Biochemist: The target is a peptidase inhibitor family I36 protein from Streptomyces: MHDVKRRVPLLVGAALLVGGASIPAQAVDTAPHTVRVAKGQGKEACSWGVVCLYENADRNNGANAPMLLTNQNIPRLGKYAFDNKAGSVCNHTTRPVRVYERAGYKGPSETVKPAGCKNVRASFDDKASSLRFTS

The starting binder is an antibody Fv: VH: QVQLVESGGGVVQPGGSLRLSCAASGFTFSKYNMHWVRQVPGKGLEWVAIISDDGDNKYYADSVQGRFTISRDNSKKTLFLRMNSLRAEDTAVYYCAKADEEGSYIDYWGQGTLVTVSS VL: DIQMTQSPSTLSASVGDRVTITCRASQGIGSYLAWYQQKPGKAPKLLIYKASSLQSGVPSRFSGSGSGTEFTLTITSLQPEDFATYYCQQYYNRYTFGQGTKVEIK

Computed backbone of the complex, before any changes:
Amino acid sequence: MHDVKRRVPLLVGAALLVGGASIPAQAVDTAPHTVRVAKGQGKEACSWGVVCLYENADRNNGANAPMLLTNQNIPRLGKYAFDNKAGSVCNHTTRPVRVYERAGYKGPSETVKPAGCKNVRASFDDKASSLRFTS
Amino acid sequence: QVQLVESGGGVVQPGGSLRLSCAASGFTFSKYNMHWVRQVPGKGLEWVAIISDDGDNKYYADSVQGRFTISRDNSKKTLFLRMNSLRAEDTAVYYCAKADEEGSYIDYWGQGTLVTVSS
Amino acid sequence: DIQMTQSPSTLSASVGDRVTITCRASQGIGSYLAWYQQKPGKAPKLLIYKASSLQSGVPSRFSGSGSGTEFTLTITSLQPEDFATYYCQQYYNRYTFGQGTKVEIK
Repeated sequence: MHDVKRRVPLLVGAALLVGGASIPAQAVDTAPHTVRVAKGQGKEACSWGVVCLYENADRNNGANAPMLLTNQNIPRLGKYAFDNKAGSVCNHTTRPVRVYERAGYKGPSETVKPAGCKNVRASFDDKASSLRFTS
Repeated sequence: QVQLVESGGGVVQPGGSLRLSCAASGFTFSKYNMHWVRQVPGKGLEWVAIISDDGDNKYYADSVQGRFTISRDNSKKTLFLRMNSLRAEDTAVYYCAKADEEGSYIDYWGQGTLVTVSS
Repeated sequence: DIQMTQSPSTLSASVGDRVTITCRASQGIGSYLAWYQQKPGKAPKLLIYKASSLQSGVPSRFSGSGSGTEFTLTITSLQPEDFATYYCQQYYNRYTFGQGTKVEIK
């Protein structure tokens, strides 16, 4: 979905089903399935309990930019208009997370440790298409 | 041959402060997330805090958030816990603990240092 | 937080006995569970990670099983050095420990 920042952006289309409009923050934060797309920067925008994919390196430092927050496995990042977009990742959970180049948890991957934040490696930049928590 | 040696425990009055240290050896300290875990004498274990391998990310149990600060010095292979505004319920043995390589679970513990908060 | 409930709280056993300790999670935690042994005056020691994987150096008489909400630690032939307190810990969401199970000499 196309998204011009100049207006109050609609997180558009039927694709934004999780966390829909008007869900109270506590209800969303306590739900077993939480996936959100937002704009933000820095580790403060990535609350404890989720993994955050940032569009830009260094957690979008410098300016608010798109980011995806999840406590769920995501077999297709394209469902949230975030396919091939991640430049950096923070894992603010207690489980390792693996980010994959292809949908369905396939292809080359990169693991982010709990409490860890990193820029994706250059060969992986803007190629992430799925993620899941591993052990 | 992983070794974790805590120090800095002692007796302190409510509202006081302490700084715990943990000297690490036998592994590449800078590659591993580190934890503090505490145990009230004769009671169970409670997780306190985690710090990322590079020291940039820190998370706390709700019971200590805003009062405790975890930190590390990778060049000196040392983990720290600064405890402020101490309360009676903070009385415990405090363990330094090392995460596994992927940062999932704790695989090694120090012997602990006792902190007693009493009037 | 995810609550971890161990049973029994205390268990009396003899050398050679088979001992089973259970741990229940208040919600599903997959296999993100560890078991620790702690002897009096000593640090906890990792026995089992990922619910059923035996840590290096831990005797094979220890085993773990379960997933989701129900987990067990089994000692198939209790030895004198196994009298200790055992803790389960989930690492699915934050970190929480069971209250412990003390295994005592009968």

Where do they meet?

Structural biologist: Mostly on target loops, around W48, T94 to P96, K113 to A115, and the C-terminus. Binder residues carry H: or L: for heavy or light chain, target residues have no prefix, and numbering is sequential along each chain. All structures and binding outcomes here are a model's predictions, with no experimental measurement behind them.

Biochemist: The first step is H:N57F/L:Y95F. H:N57 lies against A115 and hydrogen-bonds to its backbone, while L:Y95 rests on T94. What happens?

Structural biologist: Predicted affinity falls. H:F57 meets W48, H92 and A115, and L:F95 stays on T94, but the binder shifts and H:Y59 loses H92 and A115. The new ring may compete with H:Y59, a cost that new salt bridges from H:D56 apparently don't repay.

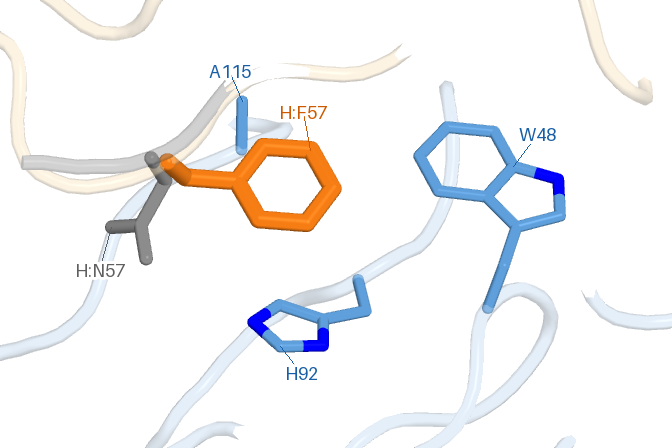
H:N57F beside W48, H92 and A115, with the old side chain gray, the new orange and target residues blue. Dashes in these pictures mark polar contacts in a single prediction; some don't hold up in repeat predictions, and the text doesn't count them.

Biochemist: What about H:S104I/L:Y32K? H:S104 touches P96, and L:Y32 covers R95, T134 and S135, hydrogen-bonding to the T134 backbone.

Structural biologist: That variant is much less likely to bind, by the model, which cannot place it reliably. Lysine may be unwelcome beside the positive R95, but either swap could be responsible.

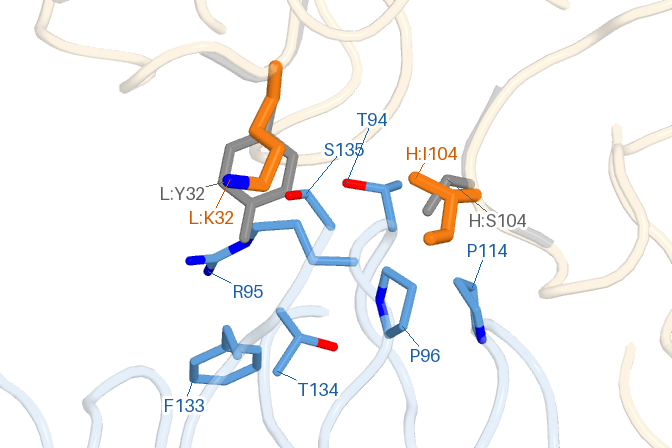
H:S104I/L:Y32K overlaid on the parent's pose, near R95, P96, T134 and S135.

Biochemist: And H:S104R/L:Y95P, changing the residues against P96 and T94?

Structural biologist: Predicted affinity is lower. H:R104 keeps P96 and reaches S135, bonding to its backbone, while L:P95 only grazes T94. Lost packing or proline's restricted backbone may outweigh the added contacts.

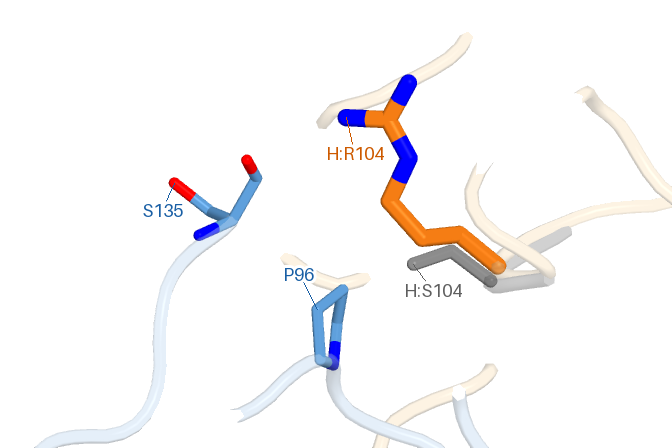
H:S104R with P96 and S135.

Biochemist: H:N57W/L:Y32H replaces the asparagine on A115 and the tyrosine across R95 and the C-terminus. How does it fare?

Structural biologist: It is predicted to be strongly deleterious, and there is no trustworthy complex to inspect. Tryptophan might crowd its site, or histidine might cover less than tyrosine does.

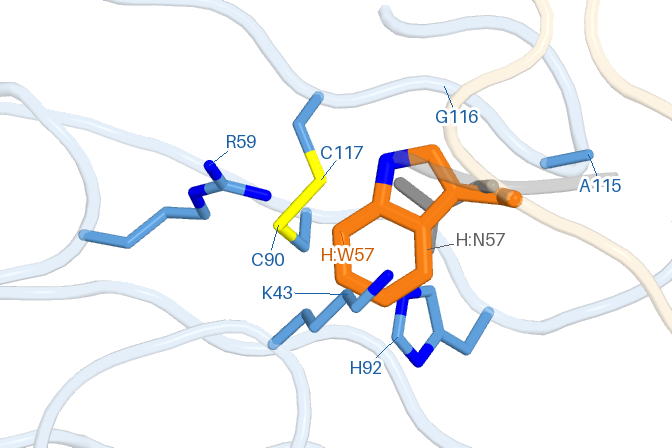
H:N57W among K43, H92, A115 and G116.

Biochemist: What does L:Y95E do alone, where the tyrosine leans on T94?

Structural biologist: Predicted affinity falls sharply. The model settles on no convincing arrangement, so I can only infer that a charge is costly in this spot, perhaps because it is partly shielded from water.

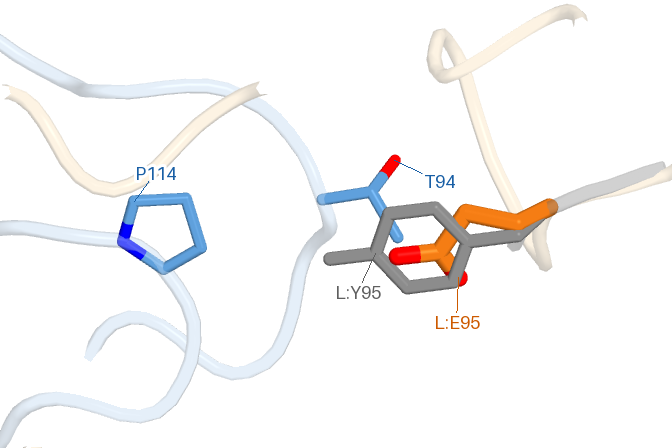
L:Y95E overlaid on the parent's pose, near T94 and P114.

Biochemist: Next is L:R94H. The arginine lies against W48 and makes a backbone hydrogen bond with T94.

Structural biologist: Predicted affinity rises, and this becomes the parent sequence, the base for further swaps. L:H94 still meets W48, though the hydrogen bond is absent here. A compact, mostly neutral ring may suit the tryptophan better than a long, flexible cation.

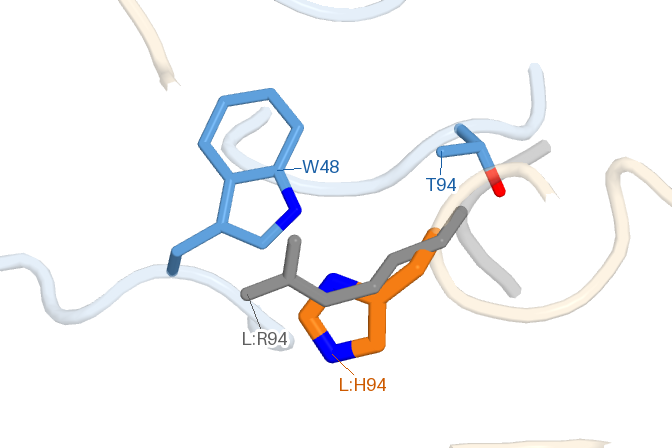
L:R94H with W48 and T94.

Biochemist: And L:Y92N? That tyrosine rests on R95, with backbone hydrogen bonds to T94 and R95.

Structural biologist: It is predicted to be deleterious. L:N92 keeps the backbone bonds but loses the packing, which suggests that the ring itself contributes. Aromatic faces often make good partners for arginine.

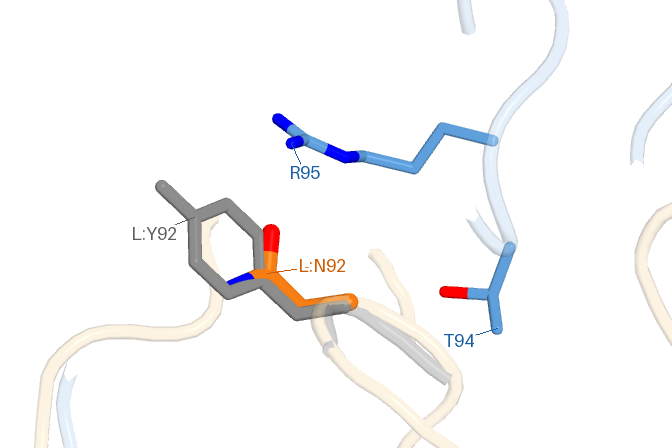
L:Y92N with T94 and R95.

Biochemist: H:N57D/L:Y95L changes the asparagine bonded to A115 and the tyrosine on T94. What follows?

Structural biologist: By the model, it is more likely to bind, so both swaps join the parent sequence. H:D57 forms a salt bridge with K43, hydrogen-bonds to H92 and sits against A115 and G116. L:L95 has no consistent target contact here. Elsewhere, H:I50 gains W48 and A115, H:S104 bonds to the T94 backbone, and L:Y32 leaves S135. A small acid plausibly suits the nearby lysine and histidine, though the leucine may contribute too.

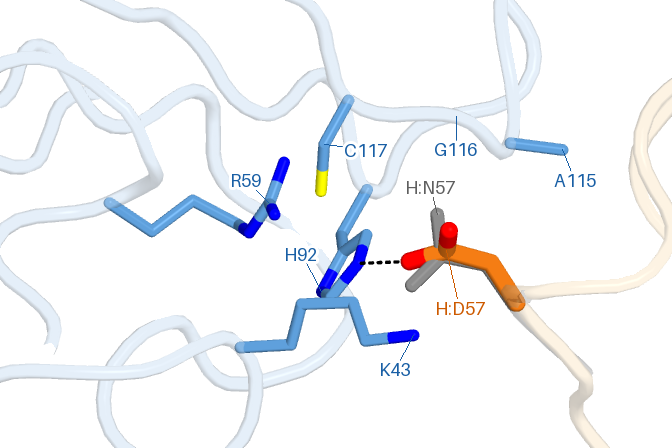
H:N57D among K43, H92, A115 and G116.

Biochemist: How about H:Y59L/H:E101S? H:Y59 now sits against W48, and H:E101 just brushes K113.

Structural biologist: Predicted affinity is lower. H:L59 touches W48, H92 and A115, H:S101 remains marginal, and H:I50 loses W48. Leucine's wider contacts don't explain the decline; the missing ring or the missing charge near K113 might.

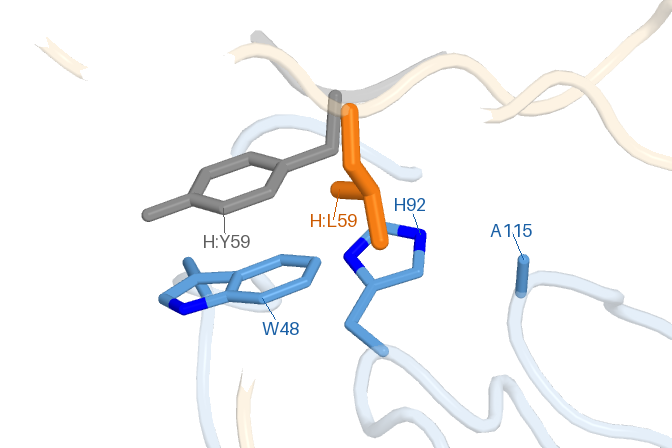
H:Y59L with W48, H92 and A115.

Biochemist: Then H:E102H/L:K50F. The glutamate skims P96, K113, P114 and S135, and the lysine lies on S135.

Structural biologist: The pair is predicted to be beneficial and enters the parent sequence. H:H102 remains peripheral, L:F50 keeps S135, L:Y32 gains packing against T134, and H:S104 loses its bond to T94. Trading charges for rings may lower the cost of shedding water, but the contacts offer no clear explanation.

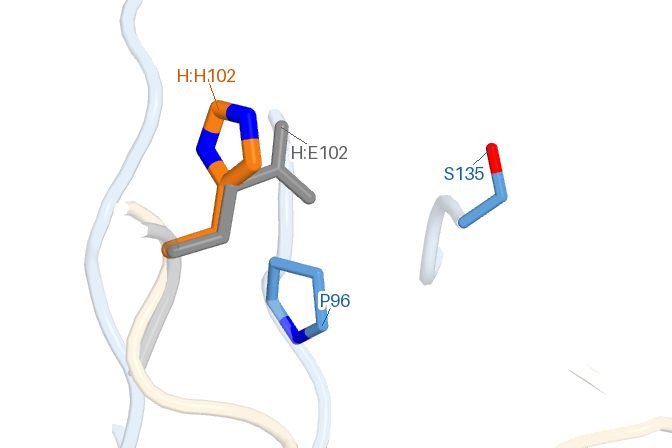
H:E102H with P96 and S135.

Biochemist: What of H:D57N/H:H102E? In this parent, H:D57 bonds to H92 and touches G116, while H:H102 brushes P96, K113 and P114.

Structural biologist: Predicted affinity falls. H:N57 returns to A115 and its backbone, H:I50 loses A115, and H:E102 hardly reaches the target. That fits a preference for aspartate, without separating the two reversions.

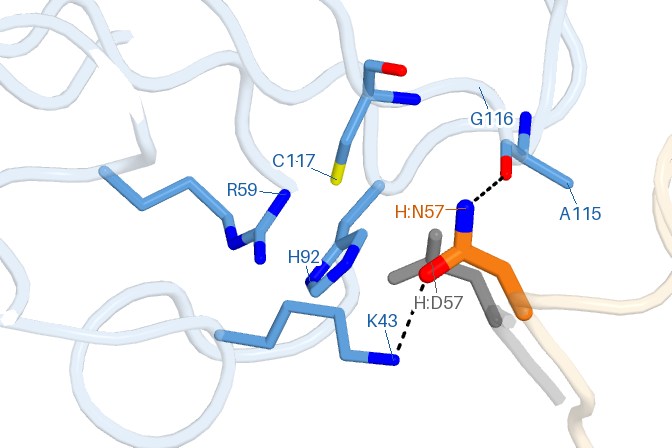
H:D57N among K43, H92, A115 and G116.

Biochemist: And H:D57N/H:A99S, changing that same aspartate along with an alanine that has no stable target contact?

Structural biologist: Predicted affinity is far lower. The binder shifts, H:N57 bonds to H92 and the A115 backbone, and H:S99 makes no lasting contact. These contacts don't account for so large a drop. Lost charge may matter, or serine may disturb the CDR-H3 loop from its base.

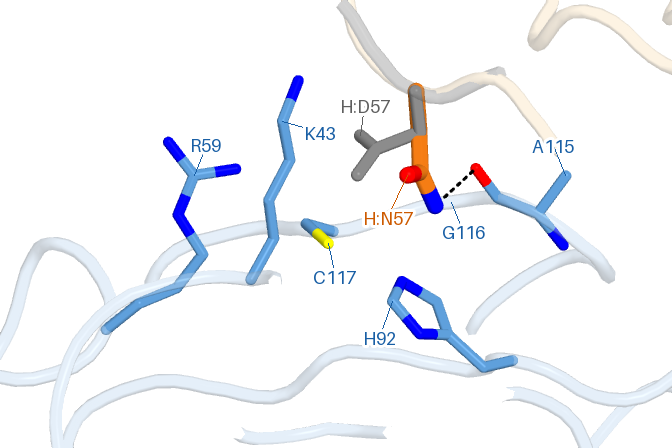
H:D57N with K43, R59, H92 and A115.

Biochemist: H:Y59L/H:H102E replaces the tyrosine on W48 and the histidine near P96. What is the result?

Structural biologist: This variant is less likely to bind, by the model. H:L59 retains W48 and H:E102 stays at the fringe, while H:S52 loses A115 and H:S104 regains its T94 bond. Both variants with H:L59 fall behind, hinting that tyrosine fits better, though neither isolates it.

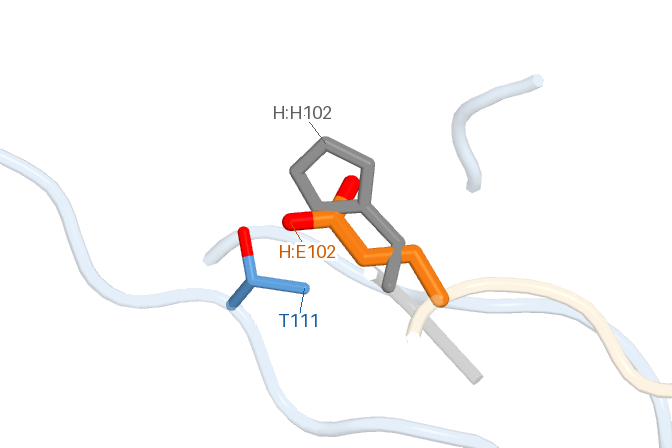
H:H102E with T111.

Biochemist: What about H:H102E/L:L95Y? The histidine lightly touches P96, K113 and P114, and the leucine now rests on T94.

Structural biologist: Together they are predicted to be deleterious. H:E102 meets P96 and L:Y95 meets T94, but the binder moves, H:S52 loses A115, and L:H94 loses the backbone bond to T94 that it has recovered in the parent. The reversions may unsettle neighboring contacts.

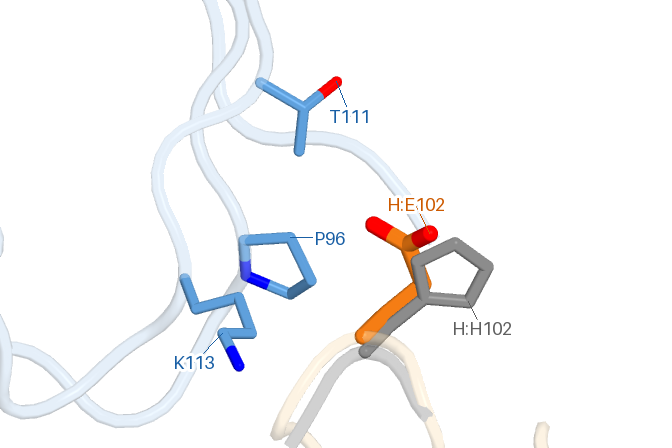
H:H102E with P96, T111 and K113.

Biochemist: Which design comes out best overall?

Structural biologist: The one carrying H:N57D/H:E102H/L:K50F/L:R94H/L:Y95L, whose predicted affinity is much higher than the starting binder's and whose interface is confidently modelled. Its sequence is: VH: QVQLVESGGGVVQPGGSLRLSCAASGFTFSKYNMHWVRQVPGKGLEWVAIISDDGDDKYYADSVQGRFTISRDNSKKTLFLRMNSLRAEDTAVYYCAKADEHGSYIDYWGQGTLVTVSS VL: DIQMTQSPSTLSASVGDRVTITCRASQGIGSYLAWYQQKPGKAPKLLIYFASSLQSGVPSRFSGSGSGTEFTLTITSLQPEDFATYYCQQYYNHLTFGQGTKVEIK

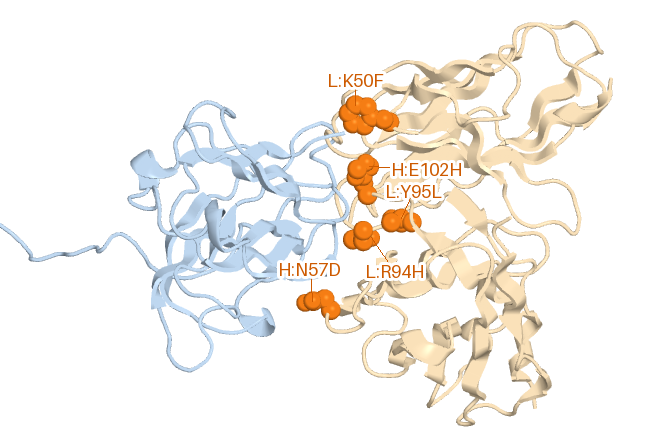
The final complex, with the target pale blue, the binder pale orange and the changed side chains as orange spheres.

Biochemist: So what does this target want from a binder?

Structural biologist: The predictions favor a light chain that holds T94 through backbone hydrogen bonds from L:Y91 to L:H94, with the rings of L:Y32 and L:Y92 against R95. The heavy chain covers K113 to A115 through H:K31, H:N33, H:I50, H:S52 and the salt-bridging H:D53, with a small acid, H:D57, beside H92 and an aromatic, H:Y59, on W48.

Single swaps support L:H94 over arginine and L:Y92 over asparagine, and argue strongly against L:E95. H:D57, L:L95, H:H102 and L:F50 are favored only as members of pairs. With the same caution, the predictions discourage bulky rings in place of H:D57, larger residues at H:S104, serine at H:A99, proline at L:L95, and giving up L:Y32 or H:Y59.